Editing a nanobody against a GCN5 family acetyltransferase

The target was a GCN5 family acetyltransferase from Vibrionaceae, or possibly one domain of it.

Target sequence: MEISIINLNESHARSISKLISPLVEKYIFPTIDISMRHILLDSMSTENIEKYLASDYQYIGAFNEKSEIVGVAAIRGGTHLYHLFVRDDYQGNGLSRQLWQQIKYEVIDEKHPGRFTVNSSVNAESVYLKLGFQRMDGIRNRNGMVDIPMVLEPA

Starting nanobody, numbered sequentially along the chain: QVQLQESGGGLVQPGGSLRLSCAASGLTSSLSAMGWFRQAPGKEREFVAMIGVRNGRTDYADSVKGRFTISRDNGKNTVYLQMDSLKPEDTAVYYCAASNWVRSTYYKPSDYDSWGQGTQVTVSS

Computed backbone of the complex, before any changes:
Amino acid sequence: MEISIINLNESHARSISKLISPLVEKYIFPTIDISMRHILLDSMSTENIEKYLASDYQYIGAFNEKSEIVGVAAIRGGTHLYHLFVRDDYQGNGLSRQLWQQIKYEVIDEKHPGRFTVNSSVNAESVYLKLGFQRMDGIRNRNGMVDIPMVLEPA
Amino acid sequence: QVQLQESGGGLVQPGGSLRLSCAASGLTSSLSAMGWFRQAPGKEREFVAMIGVRNGRTDYADSVKGRFTISRDNGKNTVYLQMDSLKPEDTAVYYCAASNWVRSTYYKPSDYDSWGQGTQVTVSS
Repeated sequence: MEISIINLNESHARSISKLISPLVEKYIFPTIDISMRHILLDSMSTENIEKYLASDYQYIGAFNEKSEIVGVAAIRGGTHLYHLFVRDDYQGNGLSRQLWQQIKYEVIDEKHPGRFTVNSSVNAESVYLKLGFQRMDGIRNRNGMVDIPMVLEPA
Repeated sequence: QVQLQESGGGLVQPGGSLRLSCAASGLTSSLSAMGWFRQAPGKEREFVAMIGVRNGRTDYADSVKGRFTISRDNGKNTVYLQMDSLKPEDTAVYYCAASNWVRSTYYKPSDYDSWGQGTQVTVSS
């Protein structure tokens, strides 16, 4: 299938939320406390994604030939990989790597330090390891919100 | 929905200079790149220059390197093409283009999804 990658804006916030929310429920919820699930899901509401898009977050999205959004990547402040999600039926074909490579290219200018961070879910660590990220301090648990802070250093 | 308005075209003698401007309006917050193309009579539209909106990267057709400079006005969605040492072969309609696409290159007209109406540049003695 042909995939088009586009810079996203506030008009895409609903489409982003509809893509991400079920993936968070399926893949991330099992690895965090039940008490933290609403906090995580709320952070991905249409309203919050609109706020991110109006601030220092940059989103890119992958669209199929039916103009459905099938993947997203987001960077906060040019250095923190905030979201990287691919719809189930498009997984396993390198789209996460493509999205990462493209958003990285979009944010690197002459002033960029070349260093990136991500807070990986437990289930996603292998994806980020393959992208070149390394654990900073191991698994972090903040009152039931479990993740793995990781860093990509400049070459 | 991005609207592009070119200005600055005209008649100039060989060796002269012109500065083209392209103002972008509408839904500009997701632009990835802006660029200039030109089309001489009987020829296909050809790449001239591009600038990455977010990363500032520039690139030029070989035929204009060292003579033309693309730049962008921070805080405004305006790009400029400074054209120096103009030659008769630079005579063409110059088109501003903009792209929401995230691509590694922006050399083809198909890499752009918005176009201006064009401005005529004529280099003649």

All structures and outcomes here were computed rather than measured, and real binding may differ.

The first step, R54I, was flagged as probably neutral for predicted affinity relative to the parent, meaning the best design so far. In the binder's CDR2 loop, arginine had rested against target Q58. Isoleucine kept that contact and also reached target E106, suggesting that the positive charge mattered little. The edit was not kept.

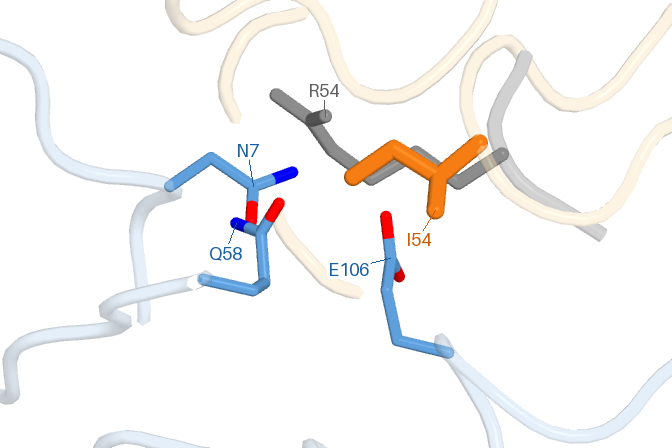
R54I near target N7, Q58 and E106, with the old side chain gray, the new one orange and target residues blue. Only one of the repeated predictions is pictured each time, with dashes for its possible hydrogen bonds; the text follows the consensus of the predictions, so the two can differ.

With N55M+R57D, the parent was predicted to remain the better binder. Its N55 had hydrogen-bonded to the backbone of target Y105, while its R57 lay against that tyrosine and bonded to it too. The variant could not be placed reliably. Either losing the amide or reversing the charge could have been responsible.

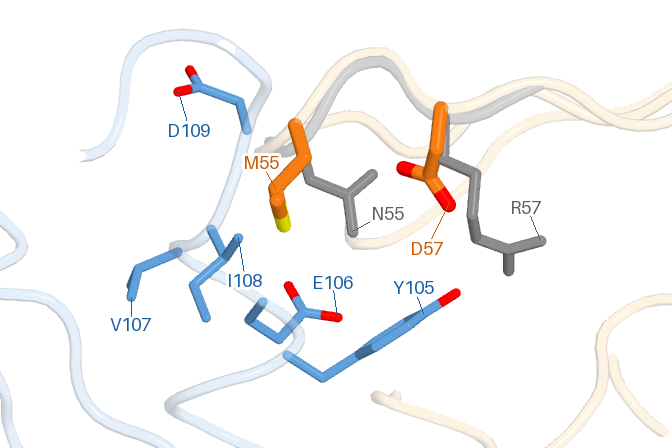
N55M+R57D laid onto the parent's pose, beside target Y105 through D109.

For Y106N, binding was expected to be weaker than the parent's. This CDR3 tyrosine had only grazed target E106, yet the variant had no dependable docking position. So slight a contact does not explain the loss, though the ring may have supported the loop's shape.

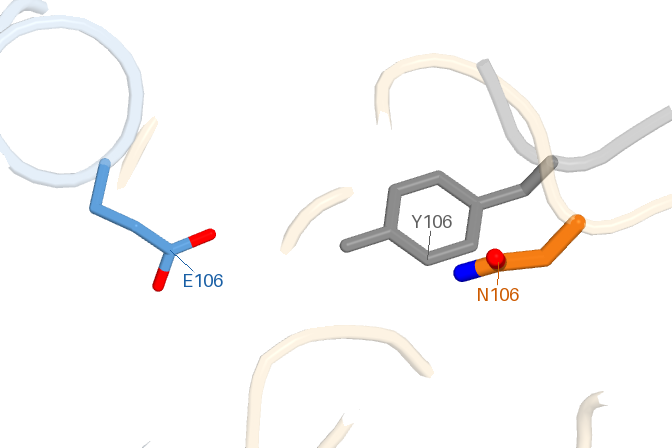
Y106N beside target E106.

Introducing S29R+W101L improved predicted binding, and the pair was carried forward. In CDR1, serine had only brushed target N9 and E10. The longer arginine hydrogen-bonded to the backbone of target L53, A54 and S55 and leaned on A54. In CDR3, tryptophan had packed against target S4 and I6, which leucine scarcely reached. Arginine suits exposed backbone oxygens, making it a plausible source of the gain, but neither edit was tested alone.

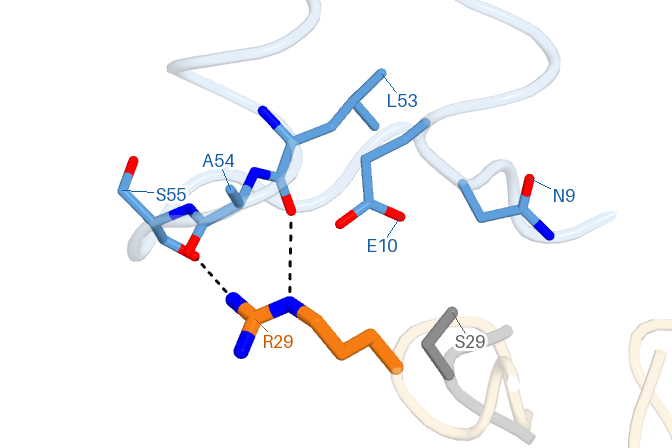
S29R with target N9, E10, L53, A54 and S55.

The modelled interface for N55I+N100Q was far worse than the new parent's. Isoleucine could not supply a side-chain hydrogen bond to replace the link from binder N55 to target Y105. Binder N100 had paired backbone to backbone with target N7, which glutamine could in principle also do, but the complex was too uncertain to show what survived.

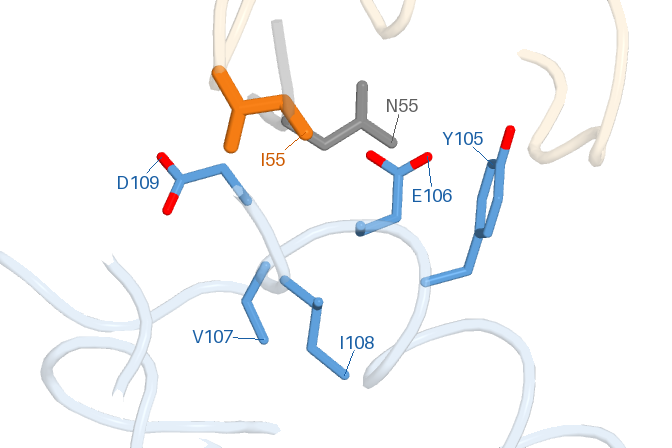
N55I beside target Y105 through D109.

R57W+N100Y was flagged for a large loss of predicted affinity. One bulky ring replaced the arginine lying against target Y105, and another went in where CDR3 paired with target N7. No trustworthy complex emerged, so crowding at either site was only a possible explanation.

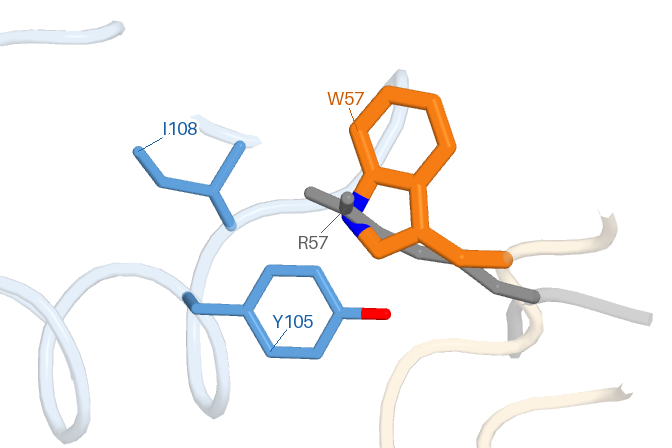
R57W near target Y105 and I108.

Against N55G, the parent was predicted to be much the better binder. Glycine removed the amide beside the backbone of target Y105, and the variant found no convincing binding arrangement. This single edit pointed to the asparagine itself. Methionine and isoleucine also lack its hydrogen-bonding group, so that bond may have been important.

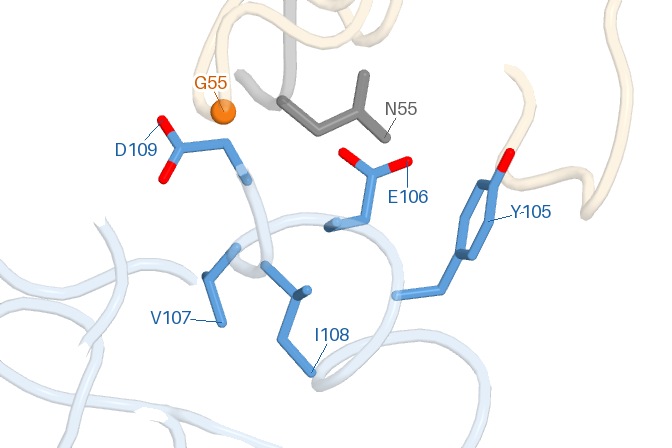
N55G beside target Y105 through D109.

For S32H, binding was expected to be far weaker than the parent's. The small CDR1 serine had hydrogen-bonded to target N7. Histidine can form hydrogen bonds too, but its ring may have been too large for the space. The variant's placement was too doubtful to confirm that.

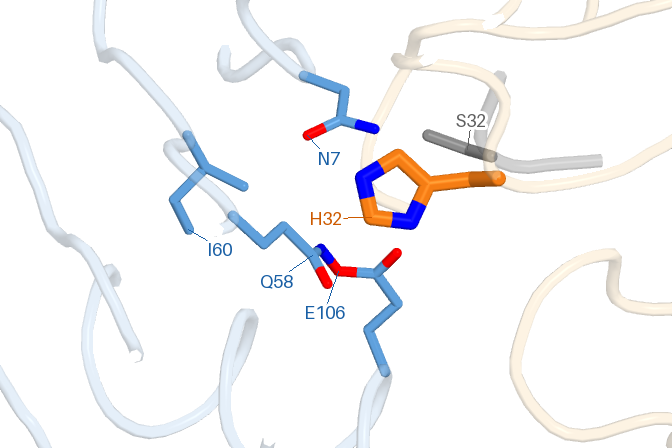
S32H among target N7, Q58, I60 and E106.

Introducing R57Y brought a steep decline in predicted binding. Arginine had both rested on target Y105 and bonded to it, whereas the tyrosine variant had no clear position on the target. Arginine's flexible chain and flat, charged tip suit an aromatic neighbour, and a second ring was apparently no substitute.

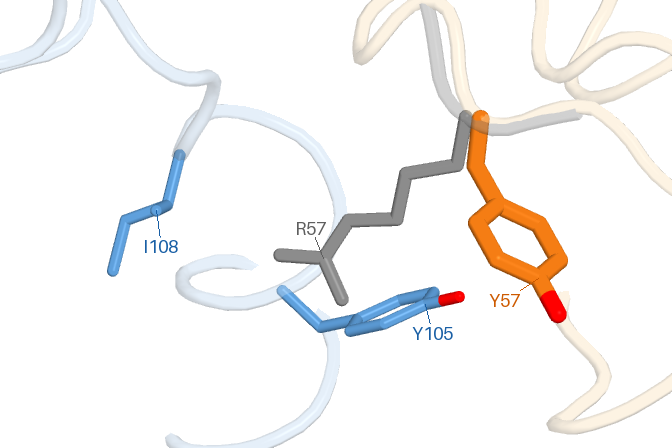
R57Y near target Y105 and I108.

The computed interface for S104F was better than the parent's, and the edit was kept. Serine in CDR3 had hardly reached target Y105. Phenylalanine packed against both target Q102 and Y105, and its backbone formed a hydrogen bond to Y105. The ring probably helped by covering a patch of helix that serine had left open.

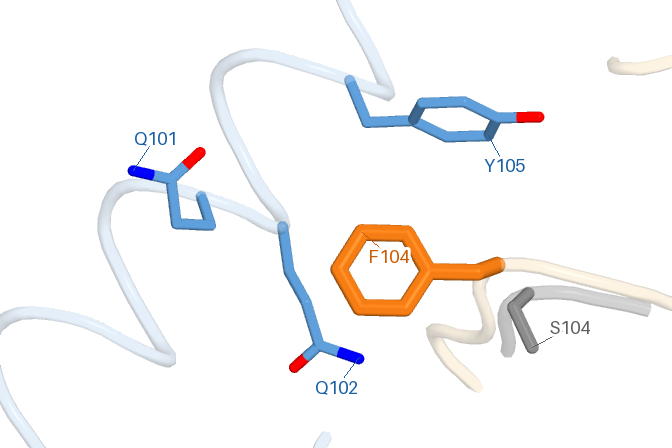
S104F with target Q101, Q102 and Y105.

R103A was flagged as making little difference to predicted affinity, and the parent stayed. Arginine and alanine both merely skimmed target Q102 and Y105, so the long side chain seemed dispensable. The hydrogen bond from binder R57 to target Y105 also disappeared, suggesting that the value of R57 lay in more than that bond.

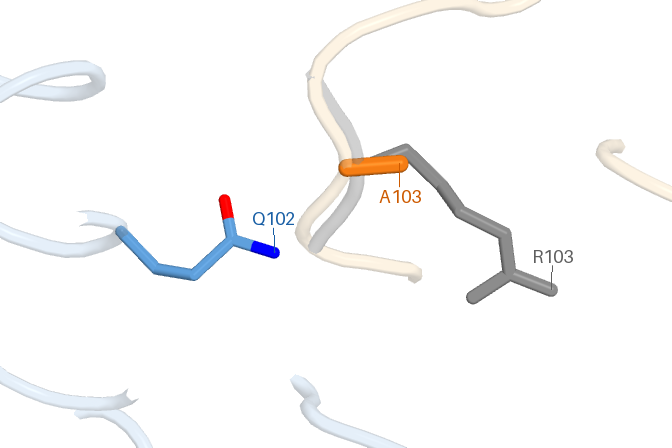
R103A beside target Q102.

With S30L+R103L, the parent was matched in predicted binding, and neither edit was adopted. Binder S30 had touched target N7 and hydrogen-bonded to N9. Leucine traded the bond for packing along target N7, L8 and N9, while binder position 103 stayed peripheral. Elsewhere, binder R29 and V102 lost their packing against target A54 and I60 respectively, and binder N100 lost its backbone bond to target N7. Gains and losses may have cancelled.

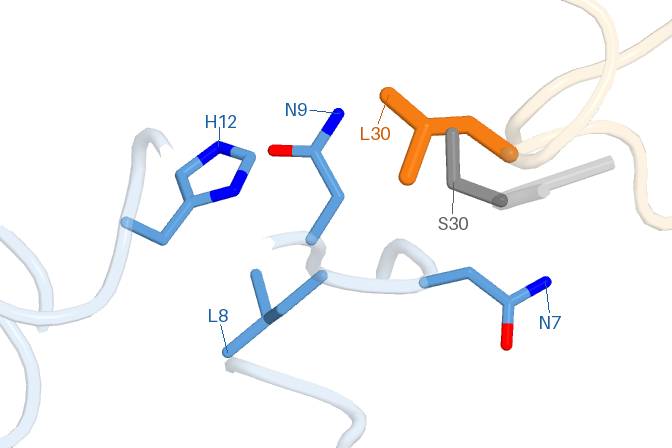
S30L with target N7, L8, N9 and H12.

For L101Y+F104Y, binding was expected to be stronger than the parent's, and both edits were carried forward. Tyrosine at 101 restored the packing against target I6 that leucine had given up. Tyrosine at 104 still lay against target Q102 and Y105, though without the backbone hydrogen bond, and binder S30 gained packing against target N9. The renewed contact with hydrophobic I6 was one possible cause, but the pair did not separate the two contributions.

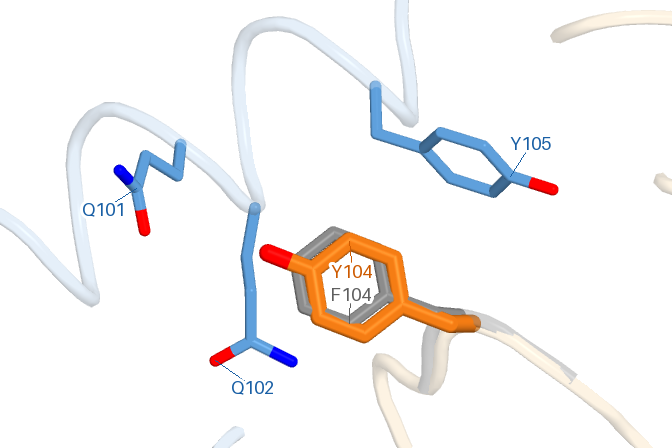
F104Y with target Q101, Q102 and Y105.

Introducing R103K+Y104F produced no real shift in predicted binding, so the parent was retained. Lysine was as marginal to the interface as arginine, and phenylalanine covered target Q102 and Y105 as tyrosine had. Binder S32 gained a hydrogen bond to target E106, while binder R57 lost its bond to target Y105. The hydroxyl at binder position 104 therefore appeared to be optional.

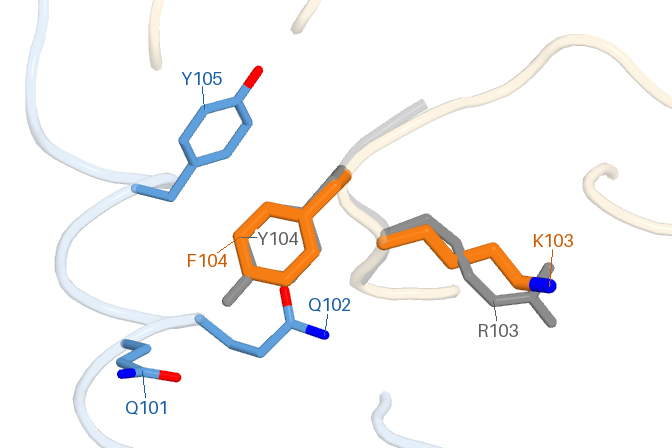
R103K+Y104F with target Q101, Q102 and Y105.

The modelled interface for Y104G was far worse than the parent's. Without the ring, this position made only glancing contact with target Q102 and Y105. Binder R57 lost its hydrogen bond to target Y105, and the backbone of binder V102 lost its bond to target Q102. The ring seemed both to supply packing and to steady its neighbours, although glycine's flexibility may have added to the damage.

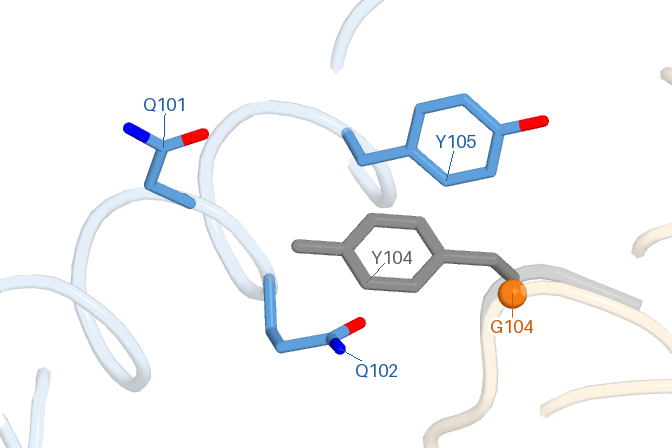
Y104G with target Q101, Q102 and Y105.

Y101M was flagged as roughly neutral for predicted affinity and was not kept. Tyrosine had rested on target I6, whereas methionine only brushed I5 and I6. That weakened the idea that packing against I6 explained the earlier gain from L101Y+F104Y, which the contacts left unresolved.

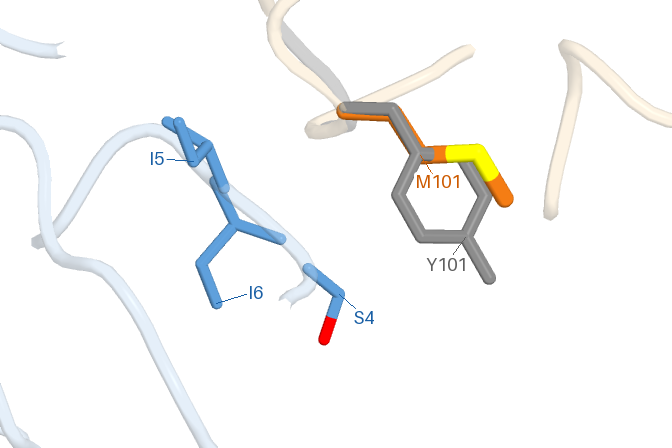
Y101M beside target S4, I5 and I6.

With R29Y+Y104S, the parent was predicted to remain the better binder by a wide margin. Tyrosine at 29 kept a hydrogen bond to the backbone of target L53 and exchanged packing against A54 for contacts with N9 and E10, including a hydrogen bond to E10. Serine at 104 scarcely reached target Q102 and Y105, and binder V102 again lost its backbone bond to Q102. The resemblance to Y104G made the missing ring the likelier cause, though R29Y was never tested alone.

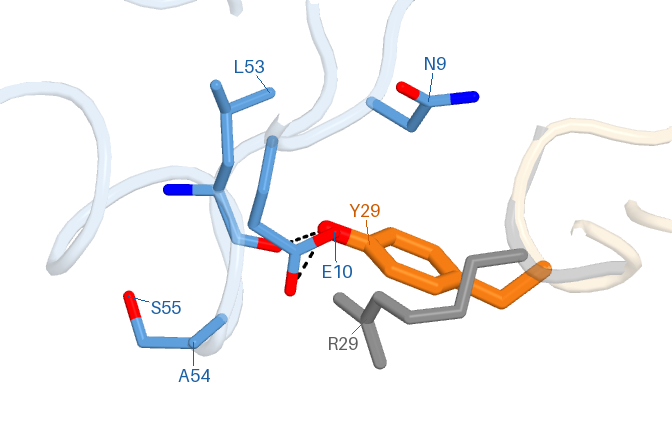
R29Y with target N9, E10, L53, A54 and S55.

For S32I+R57T, binding was expected to be much weaker than the parent's. Isoleucine lacked the serine hydroxyl that could bond to target N7, and threonine was probably too short to lie along target Y105 as arginine had. The complex could not be modelled with confidence. Both positions had already been sensitive to single edits, so either could have contributed.

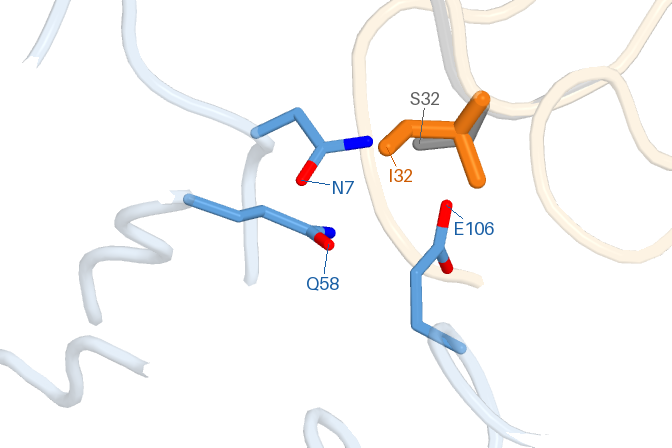
S32I laid onto the parent's pose, near target N7, Q58 and E106.

The best design overall came from the L101Y+F104Y step and differed from the start by S29R+W101Y+S104Y. It was predicted to bind far better than the starting nanobody, with moderate confidence in the modelled interface.

Final sequence: QVQLQESGGGLVQPGGSLRLSCAASGLTRSLSAMGWFRQAPGKEREFVAMIGVRNGRTDYADSVKGRFTISRDNGKNTVYLQMDSLKPEDTAVYYCAASNYVRYTYYKPSDYDSWGQGTQVTVSS

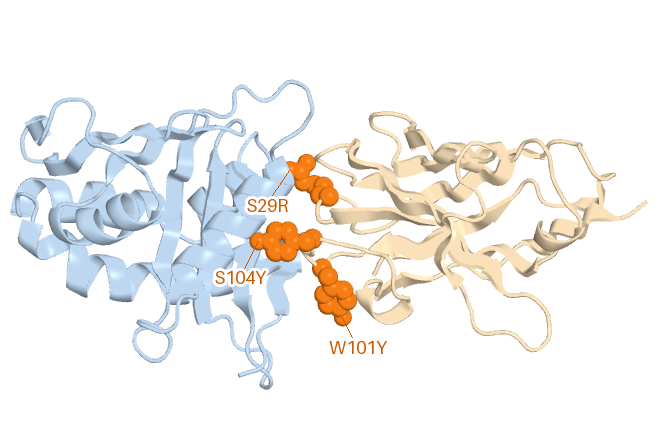
The whole final complex, with the target pale blue, the binder pale orange and the side chains that differ from the start as orange spheres.

The predictions favored an aromatic ring at binder position 104, either phenylalanine or tyrosine, lying against target Q102 and Y105. Nearby, binder N100 and V102 paired backbone to backbone with the target strand at N7 and I5, and the valine, which was never edited, also packed against target I6, I60 and Q102. Arginine at binder position 29, reaching the backbone of target L53, and tyrosine at 101 belonged to the best design, though each arrived with another edit. Binder positions 30, 54, 101 and 103 appeared to leave room for variation.

The predictions also favored keeping the binder's small, polar S32 against target N7, its N55 amide and long, charged R57 at target Y105, and its own Y106. What they argued against was bulk at binder position 32, losing the amide at 55, an aromatic, short or acidic residue at 57, and glycine or serine at 104.